Designing a minibinder against a LuxR family transcriptional regulator

The starting design was a 68-residue minibinder that laid its first strand alongside a strand of the target, a LuxR family transcriptional regulator from Pseudomonadota. All structures and binding effects described here were computed, and none was checked by experiment.

Target sequence: MFTHKELQRFNRAVLAVHTSRTPDDFPLHLLQMLRCVVAADIAVVDWAGAVNIPVRTLYDPGDAISGDVNTAVHRHLDDNPMYGKRQLAASSISDHLTRRQWHRTALYGEAYAQVGQEDGLALDIPLGGAGFLSLNVTRGQRGFASSERLALSLLGPHVREVYRRLQGNVRLARALDLAHAGENAAKISARESDVLRWVTLGKSNAEIADLLGIRPGTVKRHLENLYAKLGVQSRHQLPRQLAQV

Starting binder sequence: MTKEEFEKESKEFFKRISDKLPKNSSIFVFVKYYDPDSGRYYWQRMKLSKSRDGKIKMKPDDDDRPFR

Folding the sequences together gives this model.
């Protein structure tokens, strides 16, 4: 399936994505990941963190990409045969359209042709909720190797898992900020922070107890202390308050 | 999101990421918004770029602003 060199590149790509520490550096590591596994003229990472926030598009190389080209890509998303699939399976324009069909689209004429690009390979990562993440590469030649498609597809679960971890960290940080702003301005303990982290990821008291190596009654006690510090009455209120932040 | 809020948020994001941005890459930040006065949707954009020698440039993309 993979050659030895392809496997080494794939392993470097997995390491690159898992190096991410913050939502801000994550797209930069995704760009590095793409460059490890697909030889391409242009790499693109598109993302938005929530509904009604700006879409961000990272390009490499960036010096050939005008604002008009960037806008044309997003204006003509319906011409992209891969748009809306939301599957962890990479595919290319050439998998879906003949050259003639492709060249008839506004997406080709207003964007791809303007930067000398003939084909693209994309993976859209379904993120649940309001956010999205799309990984794309383009070439001036038609076609991508089956190993390149497979490598990108296999990276999808890694990308999603790292995204979930980074979002959990953001939710935890916001919860800690709210606790410090509450009427009971007591500092959240290290153990309370551990419990809160797993609560924001949807774990039950029993699951938290197992993860932390403590008894469920101890988890319950930590949660009661957290409720007081966060100004909520029950576990039910935690997801609502964190989603608003 | 107002135009002013978009510009402020985008500049703050660009400040956080500029040192980490790879050489010869760029980030567009853009939003599609509805203008009730004109009854139309428009794109508002800002661009951060880093040159091959590491020079940072941050500005509105004049060619691509839907409102003037």
């Amino acid at each position: 399936m993979f050659t030895h060199k392809e496997l080494q590149r794939f392993n470097r790509a997995v390491l690159a994505v898992h190096t991410s520490r913050t939502p801000d550096d994550f797209p930069l590591h995704l760009l590095q990941m793409l460059r490890c596994v697909v030889a391409a003229d242009i790499a693109v990472v598109d993302w938005a963190g929530a509904v009604n926030i700006p879409v961000r598009t990272l390009y490499d190389p960036g010096d050939a990409i005008s604002g008009d080209v960037n806008t044309a890509v997003h204006r003509h998303l319906d011409d992209n045969p891969m748009y809306g699939k939301r599957q962890l399976a990479a595919s290319s324009i050439s998998d879906h359209l003949t050259r003639r069909q492709w060249h008839r689209t506004a997406l080709y004429g207003e964007a791809y042709a303007q930067v000398g690009q003939e084909d693209g390979l994309a993976l859209d990562i379904p993120l649940g909720g309001a956010g999205f993440l799309s990984l794309n590469v383009t070439r001036g030649q038609r076609g991508f190797a089956s190993s390149e498609r497979l490598a990108l597809s296999l990276l999808g679960p890694h990308v999603r898992e790292v995204y979930r971890r980074l979002q959990g960290n953001v939710r935890l940080a916001r919860a800690l900020d709210l606790a410090h702003a509450g009427e009971n301005a007591a500092k959240i303990s290290a153990r309370e922070s551990d419990v809160l982290r797993w609560v924001t990821l949807g774990k039950s008291n029993a699951e938290i107890a197992d993860l932390l190596g403590i008894r469920p009654g101890t988890v319950k006690r930590h949660l009661e202390n957290l409720y007081a510090k966060l100004g909520v009455q029950s576990r039910h209120q935690l997801p609502r308050q964190l989603a608003q932040v | 999101m107002t135009k002013e809020e978009f510009e402020k948020e985008s500049k703050e994001f660009f400040k956080r990421i500029s040192d980490k941005l790879p050489k010869n890459s760029s980030i567009f930040v853009f939003v599609k918004y509805y203008d009730p006065d004109s009854g139309r949707y428009y794109w508002q954009r800002m661009k951060l770029s880093k040159s091959r020698d590491g020079k940072i440039k941050m500005k509105p993309d004049d060619d691509d602003r839907p409102f003037r």

Backbone hydrogen bonds paired binder S26, F28 and F30 with target Y59, T57 and V55, respectively. Along that strand, binder I27 rested on target L58, while the rings of F28 and F30 reached the target helix bearing N70 and H74. On the binder's first helix, F13 lay against target D24, W47 and R56, with salt bridges from binder E9 to R56 and binder R16 to D24. The binder's second strand contributed W43, R45 and K47, and its loop residue R52 paired with target D63.

1. S25T, on the binder's first strand, outperformed the starting design in silico. Threonine sat against target D60 just as serine had, while binder R45 lost a hydrogen bond to the backbone of target G67. The contacts therefore did not explain the gain, although threonine's branched side chain favors strand geometry and may have steadied the pairing. This variant became the current lead.

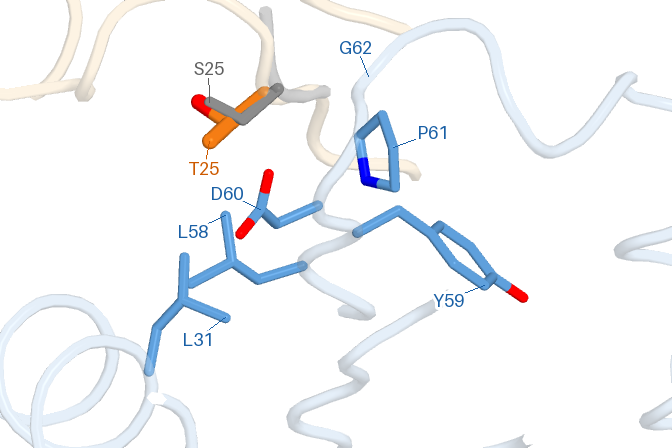
S25T beside target L31 and L58 through G62, with the old side chain in gray, the new one in orange and target residues in blue. In every panel, a dashed line is a polar contact in that particular model; the text follows the consensus of the predictions, so the two can differ.

2. I27R underperformed the current lead by a wide margin in silico. Isoleucine had made a hydrophobic contact with target L58 from the middle of the paired strand; with arginine, the binder could not be placed reliably. A long, charged side chain probably suited that nonpolar spot poorly, and I27 was kept.

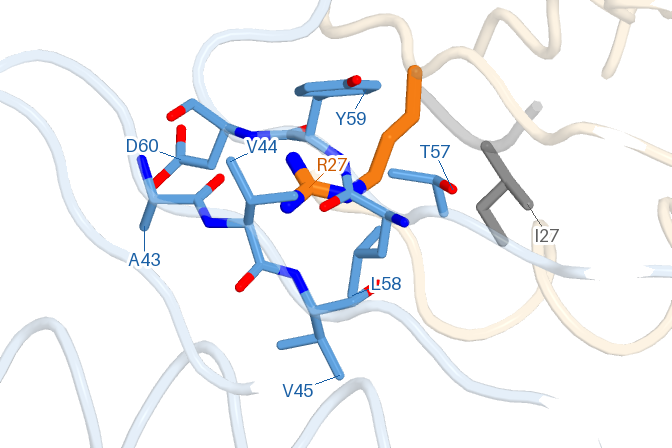
I27R laid onto the earlier design's pose, with target A43 through V45 and T57 through D60.

3. With V29S, also on the first strand, the binder outperformed the current lead in silico. Valine had pressed against target P54 and R56, whereas serine only grazed these and V55. The salt bridge from binder E9 to target R56 and the contact of binder F13 with target W47, both seen in the starting model, reappeared, and binder R16 no longer sat near the like-charged R56. The smaller side chain may have let R56 and the binder helix settle more favorably. The current lead now carried S25T/V29S.

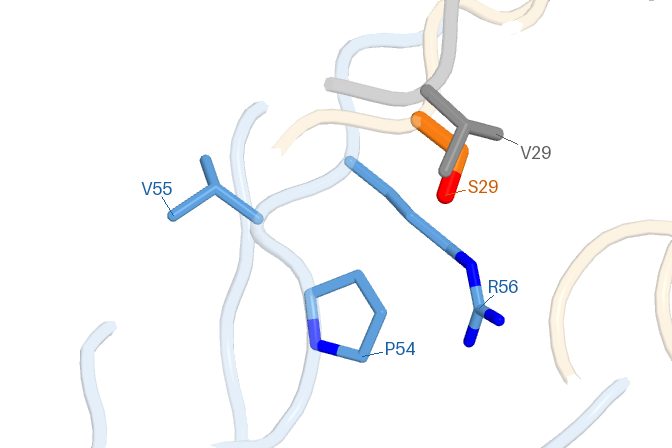
V29S with target P54, V55 and R56.

4. F30Y performed about as well as the current lead in silico. Tyrosine preserved the strand's backbone bond to target V55 and the ring contacts with V55 and H74, adding hydrogen bonds to target T57 and H74. Binder R45 and D63 gained hydrogen bonds to target N70 and T71, respectively, but binder F13 lost touch with target W47. New polar bonds must repay the cost of displacing water, which may be why they brought no net benefit. The mutation was not adopted.

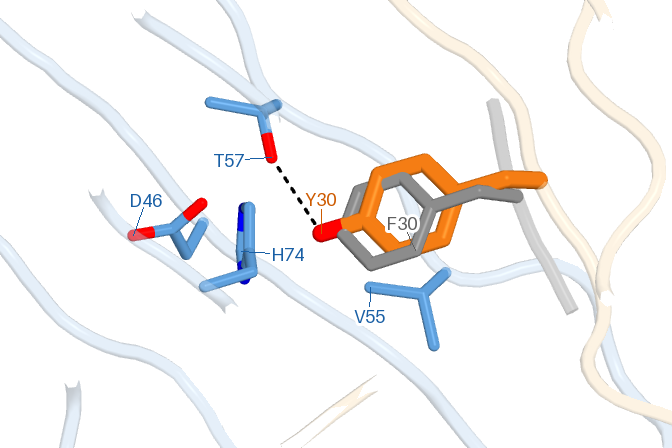
F30Y among target D46, V55, T57 and H74.

5. On the binder's second strand, K47R left computed performance essentially unchanged. In the current lead, lysine only brushed target I65; arginine hydrogen-bonded to the backbone of target G62 and I65. Those bonds may have been worth little once a flexible side chain had to be held still, and lysine stayed.

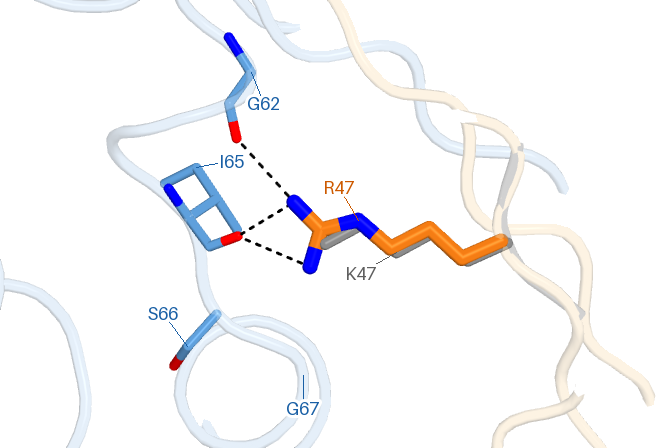
K47R near target G62, I65, S66 and G67.

6. The loop mutation P22A underperformed sharply in silico and was discarded. Proline, between the binder's first helix and first strand, had scarcely reached target L28, yet the alanine variant had no dependable modeled position on the target. So light a contact could hardly explain the loss. More plausibly, proline's restricted backbone helped orient the helix and strand.

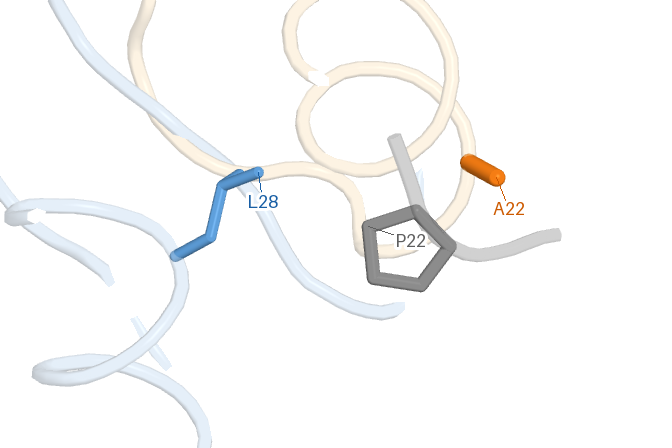
P22A superimposed on the earlier design's pose, beside target L28.

7. S26T roughly matched the current lead in silico. Threonine retained the strand's backbone pairing with target Y59 and its contact with target G62, and added a hydrogen bond to the G62 backbone. The substitution that had helped at neighboring position 25 thus offered no clear advantage here, and it was not carried forward.

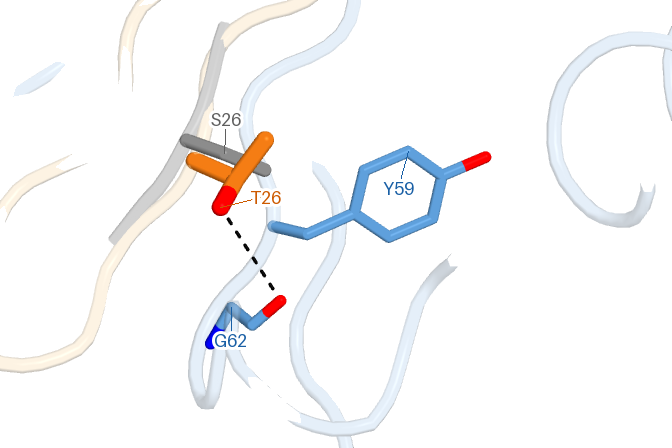
S26T with target Y59 and G62.

8. At the binder's amino terminus, M1I made no appreciable difference in silico. Methionine and isoleucine both leaned on target P54, suggesting that either hydrophobic shape could cover the proline ring. The current lead kept methionine.

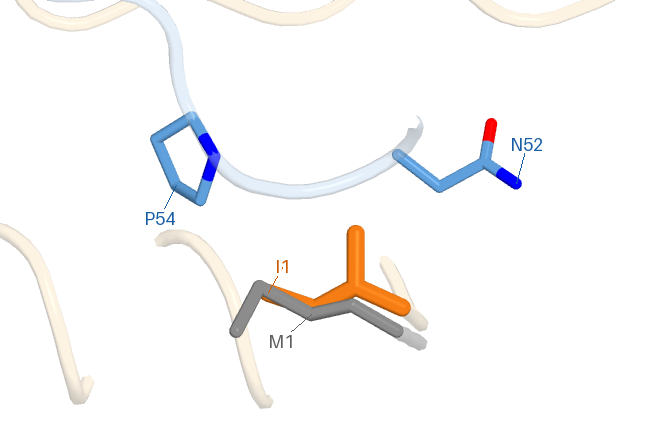
M1I next to target N52 and P54.

9. The K20Q variant came out about level with the current lead in silico. From the binder's first helix, both side chains made only glancing contact with target D25 and L28. Lysine's positive charge apparently added little despite the nearby aspartate, and the mutation was set aside.

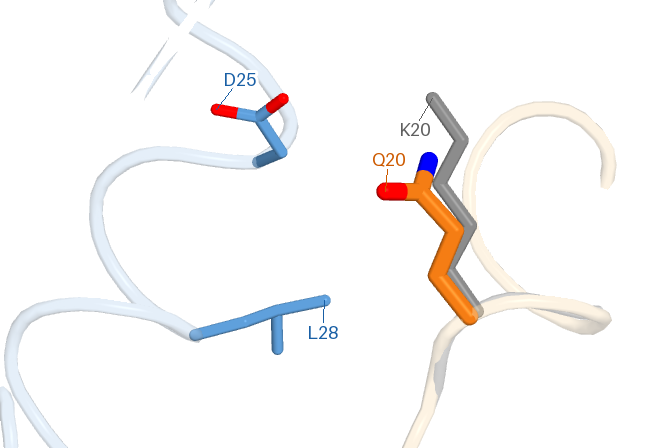
K20Q alongside target D25 and L28.

10. R16F, on the same helix, greatly underperformed the current lead in silico. Arginine had formed a salt bridge with target D24, and the phenylalanine variant yielded no trustworthy model of the complex. A nonpolar ring could not replace that charge pairing, which likely helped anchor the helix. R16 remained.

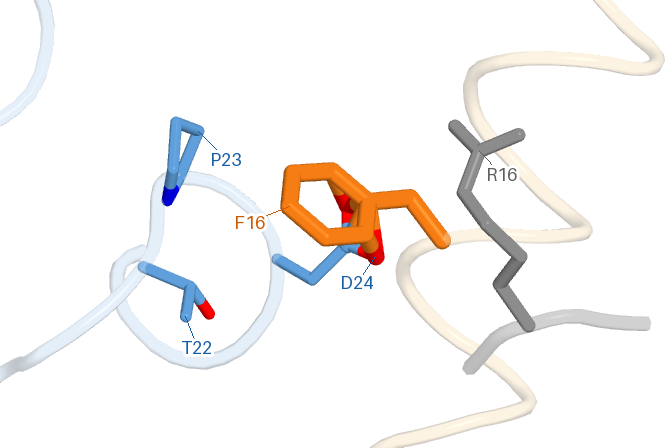
R16F with target T22, P23 and D24.

11. K47Y neither outperformed nor underperformed the current lead in silico, and was not retained. Lysine's faint contact with target I65 gave way to a tyrosine with no consistent target partner. Together with K47R, this suggested that the interface depended little on this second-strand side chain.

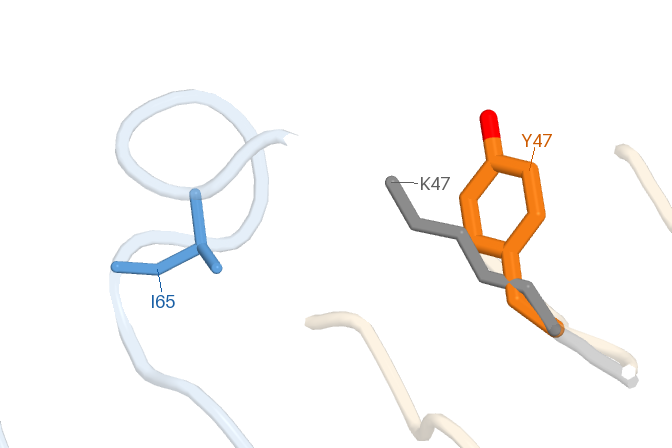
K47Y and target I65.

12. In silico, F13E fell far short of the current lead. The phenylalanine on the binder helix had nestled against target D24, W47 and R56; with glutamate, the binder's placement became uncertain. Glutamate might in principle have paired with R56, but it removed a broad nonpolar surface and put negative charge near D24. Either effect could have contributed, and the variant was dropped.

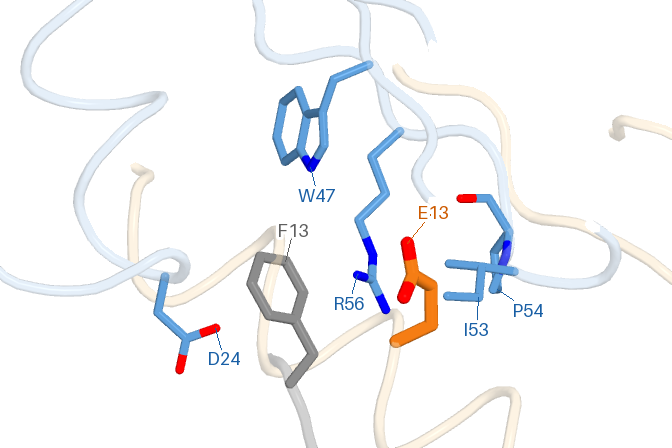
F13E overlaid on the earlier design's pose, among target D24, W47, I53, P54 and R56.

13. R52Y, in a binder loop, was on a par with the current lead in silico. The salt bridge to target D63 disappeared and tyrosine found no lasting contact, while binder R45 gained a salt bridge to target D68. Either the original pair mattered little or the new one compensated. The current lead was unchanged.

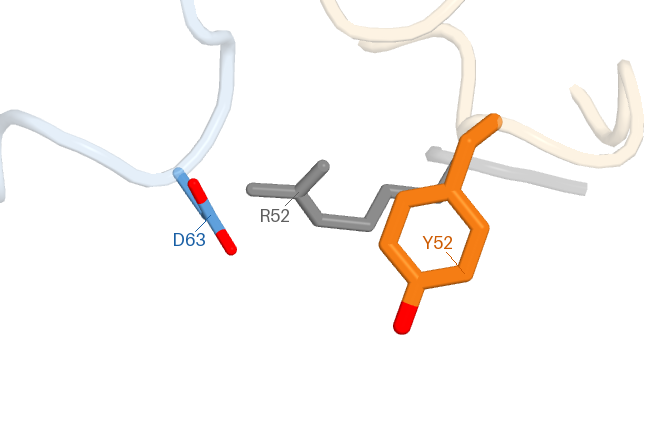
R52Y and target D63.

14. P22W underperformed heavily in silico and was rejected. Where the loop proline had lightly touched target L28, tryptophan offered much more hydrophobic surface, but no convincing bound arrangement emerged. Since both a small and a bulky replacement fared badly, loss of proline's backbone constraint seemed a likelier cause than side-chain size.

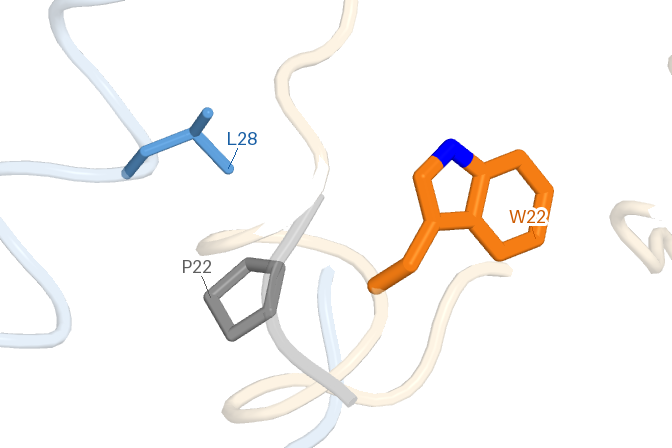
P22W placed on the earlier design's pose, next to target L28.

15. With F13K, the binder underperformed the current lead severely in silico. The aromatic ring that had met target D24, W47 and R56 was gone, and the complex could not be modeled with confidence. Because glutamate had fared similarly, the missing ring or the burial of a charge probably mattered more than the sign of that charge. F13 was retained.

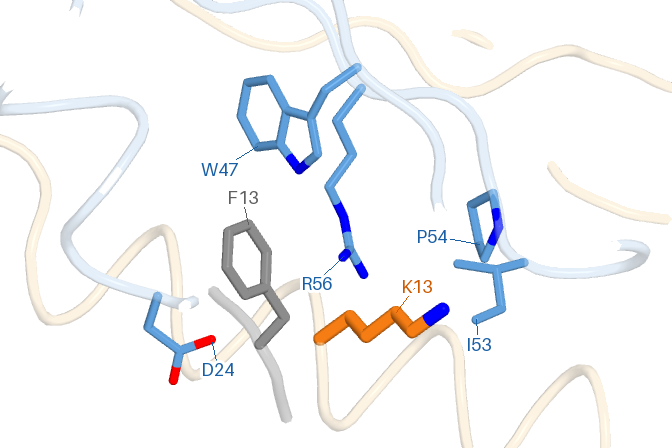
F13K laid over the earlier design's pose, among target D24, W47, I53, P54 and R56.

The best design overall carried S25T/V29S. It far outperformed the starting design in silico, and its interface was predicted with confidence.

Final binder sequence: MTKEEFEKESKEFFKRISDKLPKNTSIFSFVKYYDPDSGRYYWQRMKLSKSRDGKIKMKPDDDDRPFR

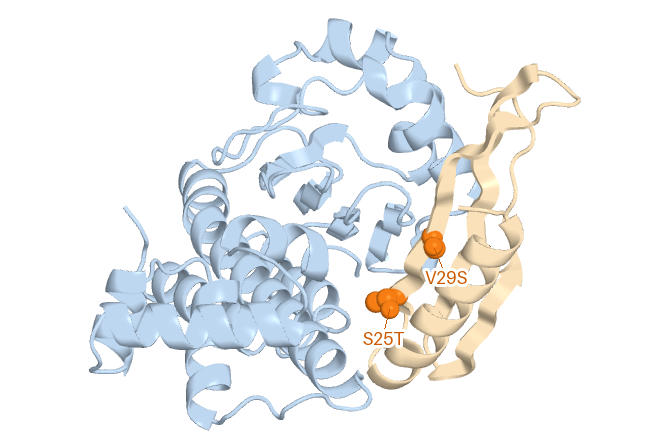
The whole final complex, with the target in pale blue, the binder in pale orange and the side chains changed by S25T/V29S as orange spheres.

The predictions favored a binder that paired a strand with target V55, T57 and Y59 and covered the adjoining surface with hydrophobic side chains. Binder I27 met target L58, F28 lay against target Y59, G67 and N70, and either phenylalanine or tyrosine at position 30 served against target V55 and H74. F28 was never varied, so its role rested on modeled contacts alone. Within that strand, threonine was preferred to serine at position 25, and the smaller serine to valine at position 29.

Beyond the strand, the predictions favored aromatic F13 against target W47 and R56, positively charged R16 opposite target D24, and proline at binder position 22. The changes to avoid were charged residues at binder positions 13 or 27, a nonpolar ring in place of R16, and replacement of P22. Binder positions 1, 20, 26, 47 and 52 tolerated the substitutions tried, and extra hydrogen bonds alone did not improve predicted binding.